Side-chain swaps in an antibody Fv against phosphoheptose isomerase

The target is phosphoheptose isomerase from Planctomycetota: MTNDHLKDQIQHATEVVRSVLHQPKPTLGIDLDGCVDEAPGFFQILSTVWPGDVLVITFRSDRERAIADLEKHRIRFTDVVLVNSFDQKAEVIAERQVSFYIDDQPEMLRNISAKTAVMLFRNEGNFDFEDKKWMFSDRTGKLV

The starting Fv, with VH and VL each numbered sequentially: VH: QVQLQESGPGLVKPSQTLSLTCSFSGFSIGRSSARPGWIRQPSGKGLEWLAYIDRDDDKDYNPSLKSRLTISKDTSKNQVSLKITSVTAADTAVYFCARIYKGLFYYWGQGTLVTVSS VL: DIQMTQSTSSLSASVGDRVTITCRASQRIDNFLAWYQQKPGKAVKLLIYYAKNLLSGVPSRFSGSGSGTDYTLTISSLQQEDFATYFCQQFYSDSYTFGQGTKLEIK

Computed backbone of the complex, before any changes:
């Protein structure tokens, strides 16, 4: 199957999913570091089949490098938003009316409105696989 | 538990190549997006990042030392190695390996002293 | 390279004191800063990341503050185990650099 045929098949599936939803197209938000780079195959597929906009919200300083990494992993994205504080993620999510958001840092999720569905992606940065504990910054639920 | 153990020669003569190895346990350097890397500390001085390598064999080096550094990995042994060519007394330091994630050095080995002396 | 400067190389204090350690970057690093603790014979420990966030297991007496180019690490009530050398580190660029360290000594 050529790239052109695969592209056509993906676009058709996307259009079918949109018609079944009967709803305004929801915006998906995803984190880059700790999410895309941990499971690039999953996020590539998710971004490609998602019926609405895909917004990457990332705690990075270099936009060109962030875009290059997303393209390396073949992520479909509508926009990349750089943040440099935990509160800025919640503000972007509210302002851009993100419907679903995936991040690996629970500190980032604390101030997100109940209107946004959130998912915590477990990885080696937020979970100690030997002690079987979450590693938050209030990360164990025990930060005093 | 993530554990890191440096192995090195202890003593190296000037102009020779310094070779270091770090053995990792508790995570896989072949599957994890975390980046094994190297830092050194000359006696009584600060820390100097040297290099890192990722699971896809992408590498980066401290620009001031890049021409003398080579980082490599052996995923079957879960080991990362660093070579420094043409060493001088200025390369005498404690050498640490570390697990770097998102630019943060979460786990460090205990360090191994390398002395460059005639 | 982004230079990180810790203007105080050594600081003497007593148990119970409030201690502040400073770090300055040669350009804006916009909270891409970490603090580390080093004790002889022990592995270096990450304490604080993104300028202000404590790593799991770090006591609440530690805090970080600052923005732009100027950052501080504060220990609100110094304990015996806190005597160590403290380093700041920037990760704004992929060419990571550390401050020269501030040694905190018992008075």
């Amino acid at each position: 199957m050529t790239n052109d045929h695969l592209k056509d098949q993906i676009q058709h599936a996307t259009e079918v999913v949109r018609s079944v939803l009967h709803q305004p197209k929801p915006t998906l938000g995803i984190d880059l570091d700790g999410c895309v780079d941990e499971a690039p195959g999953f996020f590539q597929i998710l971004s490609t089949v998602w019926p609405g906009d895909v917004l990457v919200i990332t705690f990075r300083s270099d936009r060109e490098r962030a875009i290059a990494d997303l393209e390396k992993h073949r992520i479909r994205f509508t926009d990349v938003v750089l943040v440099n504080s935990f509160d800025q993620k919640a503000e972007v999510i509210a302002e851009r009316q993100v419907s679903f958001y995936i991040d690996d840092q629970p500190e980032m999720l604390r101030n997100i409105s109940a209107k946004t569905a959130v998912m915590l992606f477990r990885n080696e940065g937020n979970f100690d696989f030997e002690d079987k504990k979450w590693m938050f910054s209030d990360r164990t639920g025990k930060l005093v | 538990q993530v554990q890191l153990q440096e192995s090195g020669p202890g003593l190296v003569k000037p102009s020779q190549t310094l070779s270091l190895t770090c053995s990792f346990s508790g995570f896989s350097i072949g599957r994890s997006s975390a980046r094994p890397g190297w830092i050194r500390q000359p006696s009584g001085k600060g820390l100097e990042w040297l290099a890192y390598i990722d699971r896809d064999d992408d590498k980066d080096y401290n620009p001031s030392l890049k021409s003398r550094l080579t980082i490599s990995k052996d995923t079957s042994k879960n080991q990362v190695s660093l070579k420094i060519t043409s060493v001088t007394a200025a390369d005498t330091a404690v050498y640490f390996c570390a697990r770097i994630y998102k630019g943060l050095f979460y786990y460090w080995g205990q360090g191994t002293l390398v002395t460059v002396s005639s | 390279d982004i230079q990180m400067t810790q203007s105080t190389s050594s600081l003497s204090a007593s148990v119970g004191d409030r201690v502040t350690i400073t770090c300055r970057a040669s350009q804006r690093i916009d909270n891409f800063l970490a603090w580390y603790q080093q004790k002889p014979g022990k592995a270096v420990k990450l304490l604080i990341y993104y300028a202000k966030n404590l790593l799991s297991g770090v006591p609440s007496r530690f805090s970080g503050s600052g923005s732009g180019t100027d950052y501080t690490l504060t220990i609100s009530s110094l304990q015996q185990e806190d005597f160590a050398t403290y380093f700041c580190q920037q990760f704004y660029s992929d060419s990571y650099t550390f401050g020269q360290g501030t040694k905190l000594e018992i008075k």

All structures and outcomes below are computed predictions, and none has been checked by experiment.

1. The mutant carrying VH R99Y and VL N53T, modelled with the target, is seemingly a far weaker binder than the starting Fv. Originally VH Arg99 grazes target Glu124, and VL Asn53 rests against target Phe86. The mutant has no reliable pose, so contacts cannot explain the loss. The starting Fv remains the working design.

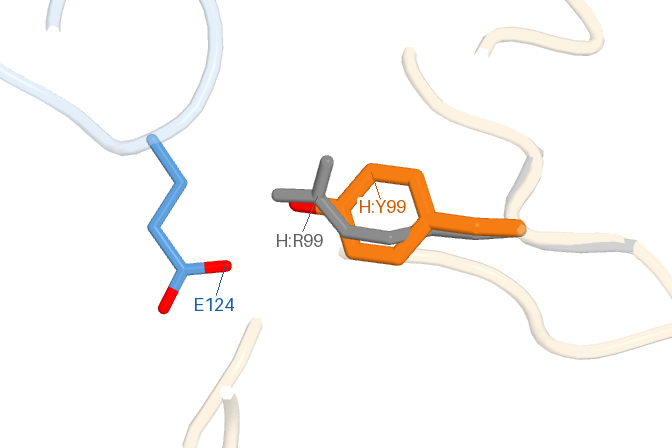
VH R99Y near target Glu124, overlaid on the earlier pose, with the old side chain gray, the new one orange and the target blue. These views use one predicted model apiece and draw its polar contacts as dashes; the description keeps to bonds found in a majority of the models.

2. VH S32Y with VL Y49W appears to have little effect on predicted binding. VH Tyr32 trades serine's hydrogen bond to target Glu124 for added packing on target Phe129. VL Trp49 leans on target Gln105, where tyrosine bonded to target Glu107. New packing may offset the lost bonds. Neither swap is kept.

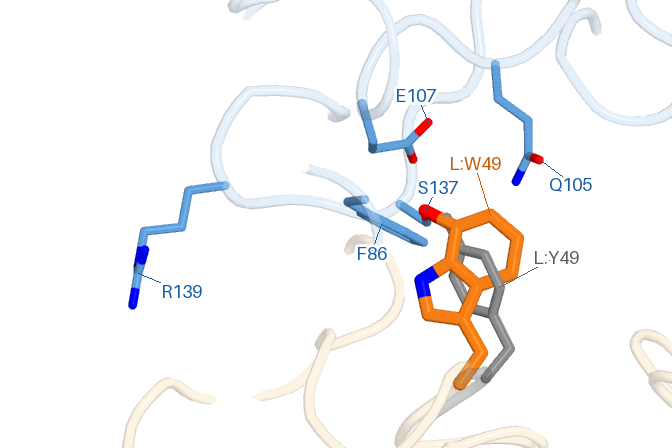
VL Y49W among target Phe86, Gln105 and Glu107.

3. Grafting VL N53I onto the working design loosens its predicted grip. Isoleucine retains asparagine's contact with target Phe86 and also meets target Glu107. Elsewhere, however, VH Asp56 loses its salt bridge to target Lys72, and VL Phe32 slips off target Arg60 and Ser61. These distant losses may outweigh the local gain, and the swap is dropped.

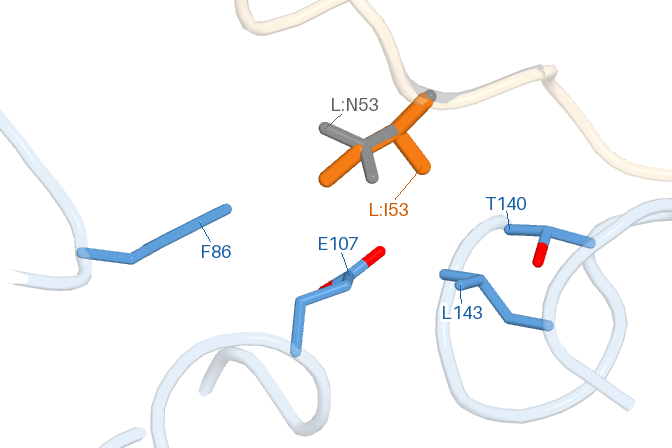
VL N53I beside target Phe86 and Glu107, with the old binder overlaid on the new pose.

4. If VH S32T and VH D60E are introduced, predicted binding improves. VH Thr32 gives up serine's hydrogen bond to target Glu124 and only brushes that residue and target Glu38. VH Glu60 just reaches target Arg65, whereas the shorter aspartate had no stable partner. VH Lys102 also gains a hydrogen bond to target Gln105. Extending an acid toward arginine may help, but neither swap is tested alone. Both enter the working design.

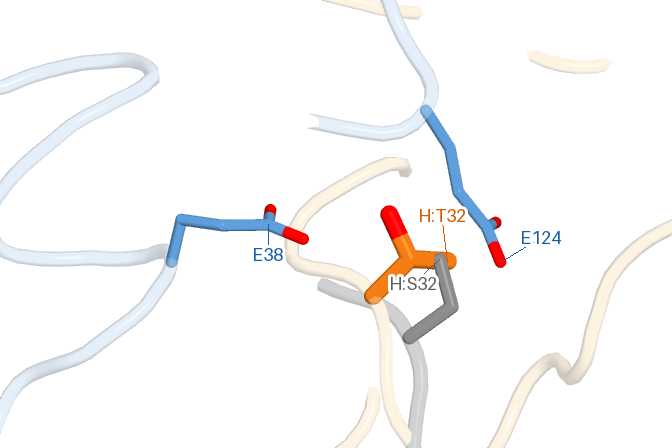
VH S32T with target Glu38 and Glu124.

5. VL Y49E yields a binder predicted to be about equal to the working design. Tyrosine at this framework position contacts target Phe86 and hydrogen-bonds to target Glu107. Glutamate instead bonds to target Gln105 and forms a salt bridge with target Arg139. The exchange seems roughly even, and tyrosine stays.

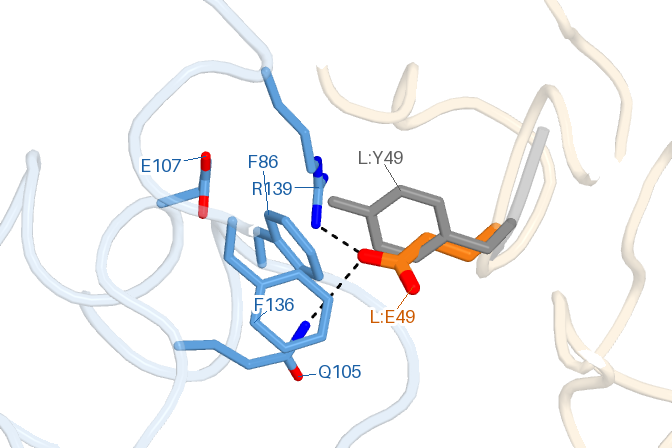
VL Y49E among target Phe86, Gln105, Glu107 and Arg139.

6. Modelled in the complex, the mutant with VH D54I and VL Y92L is seemingly a much weaker binder. Beforehand, VH Asp54 has no lasting target contact, while VL Tyr92 lies against target Ser61 and bonds to it through its backbone. No trustworthy pose emerges for the mutant, so the cause stays open. Both swaps are discarded.

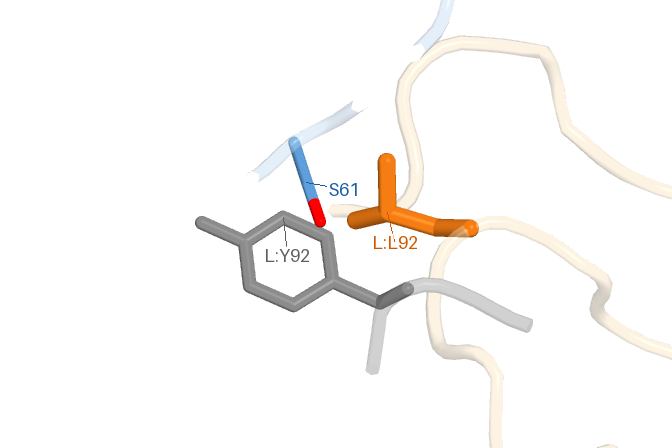
VL Y92L beside target Ser61.

7. VH R55N with VL F32Q appears to impair predicted binding. VH Arg55 hydrogen-bonds to the backbone of target Asp37 and Glu38, while the shorter asparagine holds nothing steadily. VL Phe32 lies across target Phe59, Arg60, Ser61 and Asn84, of which glutamine merely skims the last. The pose shifts, and fresh contacts with target Met135, Phe136 and Ser137 apparently fail to compensate. Neither swap is retained.

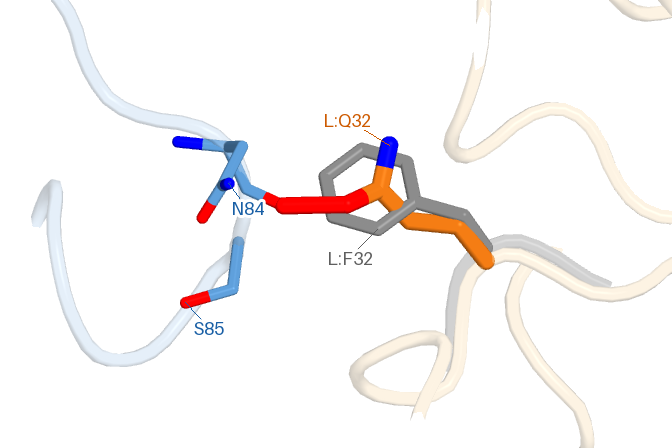
VL F32Q near target Asn84 and Ser85, with the old binder overlaid on the new pose.

8. Adding VH Y101V and VL F32H to the working design weakens its modelled hold. VH Tyr101 hydrogen-bonds to target Asp104 and Asn123 and sits against target Gly125; valine, short and without a hydroxyl, does none of this. VL His32 bonds to the backbone of target Phe59 but keeps phenylalanine's packing only at target Asn84. Either loss could be responsible, and both swaps are dropped.

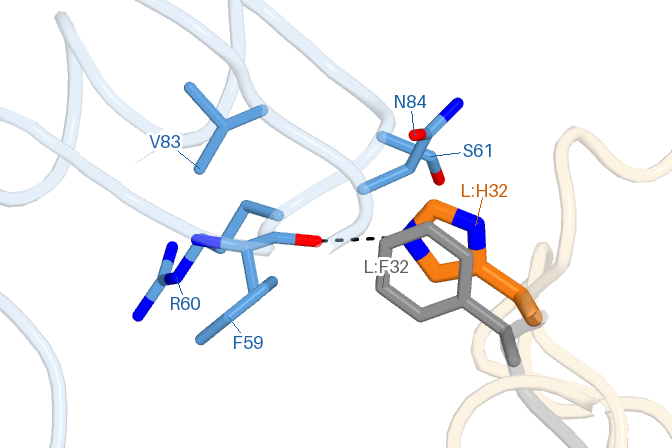
VL F32H with target Phe59, Arg60, Ser61 and Asn84.

9. With VH S33F and VL D94Q introduced, the computed verdict is a large impairment. VH Ser33 nestles against target Asp37 and hydrogen-bonds to target Glu38, while VL Asp94 pairs with target Arg65. The swaps remove a hydroxyl and a charge, which may matter, but the mutant cannot be placed well enough to tell. The working design stands.

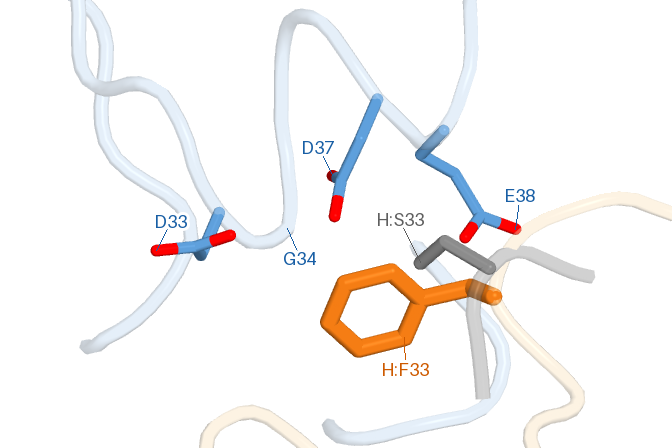
VH S33F near target Asp37 and Glu38, overlaid on the earlier pose.

10. VH S33Y, applied alone, gives a binder expected to roughly match the working design. Tyrosine loses serine's hydrogen bonds to target Glu38 but lies along target Asp37 and Glu38. An aromatic ring thus seems to fit, which makes bulk here a doubtful explanation for the previous mutant and casts suspicion on VL D94Q. Serine stays.

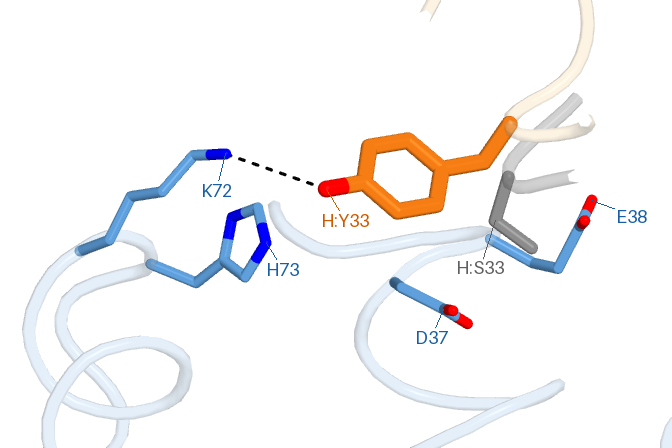
VH S33Y with target Asp37, Glu38, Lys72 and His73.

11. The VH G103Q mutant, modelled with the target, is seemingly a stronger binder. Glycine at this CDR-H3 position has no regular partner, and glutamine only grazes target Phe59. Farther off, VH Asp54 gains a salt bridge to target Lys72 and VH Tyr52 a hydrogen bond to target Arg65, although VL Tyr49 leaves target Phe86. The benefit may be indirect, perhaps because replacing flexible glycine steadies the loop. The swap is carried forward.

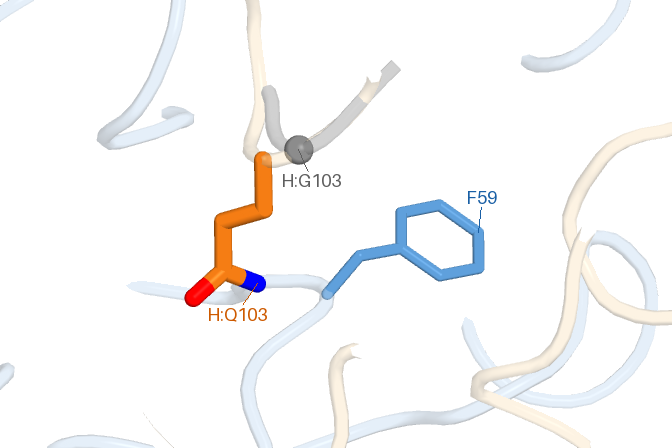
VH G103Q beside target Phe59.

12. VH Y106N with VL N31S appears to improve predicted binding. VH Asn106 settles against target Phe136, where the larger tyrosine made no consistent contact. VL Ser31, like the asparagine before it, only brushes target Asn84. Some hydrogen bonds disappear elsewhere, but VH Thr32 gains one to target Glu38 and VH Arg99 one to the backbone of target Gly125. VH Arg35 also no longer sits close to the like-charged target Arg60. Better overall seating may explain the gain, which belongs to the pair. Both swaps are kept.

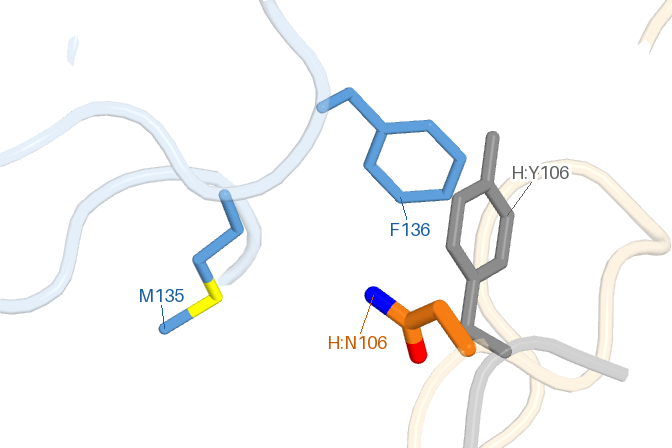
VH Y106N with target Met135 and Phe136.

13. Grafting VH K102R and VL F32Y onto the working design loosens its predicted grip. VH Arg102 preserves lysine's salt bridge to target Asp104 and hydrogen bond to target Gln105, and also reaches target Phe136. VL Tyr32 keeps phenylalanine's packing and adds bonds to the backbone of target Phe59, Arg60 and Val83. The contacts do not explain the decline. Neither swap is adopted.

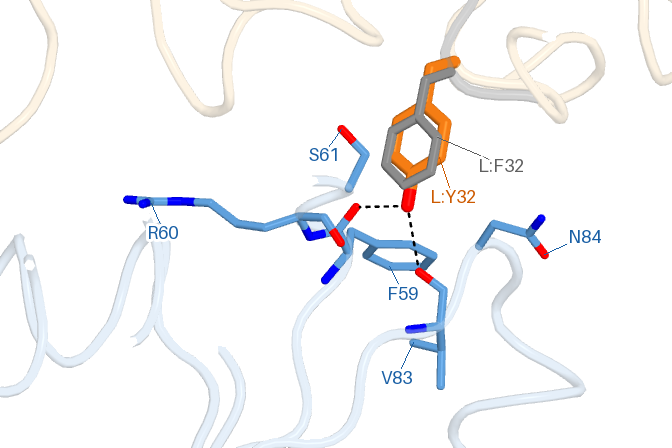
VL F32Y among target Phe59, Arg60, Ser61, Val83 and Asn84.

14. If VH Y107H is introduced, the prediction is essentially no change in binding. Either ring rests on target Met135, suggesting that this CDR-H3 contact does not depend on tyrosine's hydroxyl. VH Arg99 gains a bond to the backbone of target Glu124 without evident benefit. Tyrosine stays.

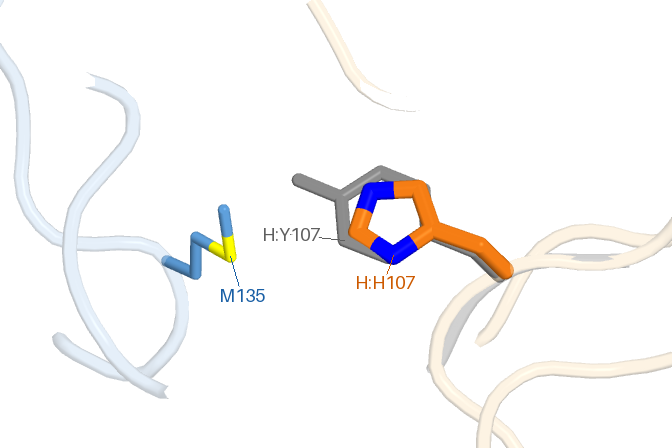
VH Y107H beside target Met135.

The best design overall is mutant 12, which carries VH S32T, D60E, G103Q and Y106N together with VL N31S. It has a confidently modelled interface and is predicted to bind far better than the starting Fv.

Its sequence: VH: QVQLQESGPGLVKPSQTLSLTCSFSGFSIGRTSARPGWIRQPSGKGLEWLAYIDRDDDKEYNPSLKSRLTISKDTSKNQVSLKITSVTAADTAVYFCARIYKQLFNYWGQGTLVTVSS VL: DIQMTQSTSSLSASVGDRVTITCRASQRIDSFLAWYQQKPGKAVKLLIYYAKNLLSGVPSRFSGSGSGTDYTLTISSLQQEDFATYFCQQFYSDSYTFGQGTKLEIK

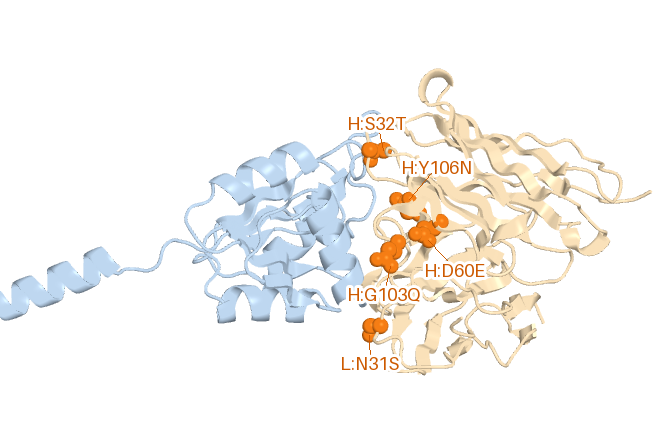
The whole final complex, with the target pale blue, the binder pale orange and side chains that differ from the start as orange spheres.

The predictions favor a binder that matches this target's charges patch by patch. Acids at VH 54, 56 and 58 meet target Lys72, and those at VH 60 and VL 94 meet target Arg65. In return, VH Lys102 pairs with target Asp104 and VH Arg31 with target Glu124. Around target Asp37 and Glu38, the favored design offers hydrogen bonds from small hydroxyl residues at VH 32 and 33 and a long arginine at VH 55.

Ring packing completes the modelled interface: VL Phe32 covers target Phe59 through Ser61, VL Tyr92 meets target Ser61, and VH Tyr101 lies against target Gly125. Glutamine is favored over glycine at VH 103, and asparagine at VH 106, tested only alongside VL N31S, sits against target Phe136. VL 49, VH 33 and VH 107 tolerate some alternatives without gain.

The predictions argue against isoleucine at VL 53. They also counsel against replacing VL Phe32, since every mutant that does so fares worse, though always with a second swap present. The largest predicted losses likewise come from paired swaps, each removing a charge: VH Arg99, VH Asp54 or VL Asp94. Extra contacts alone do not ensure stronger predicted binding, so judge each swap across the whole interface.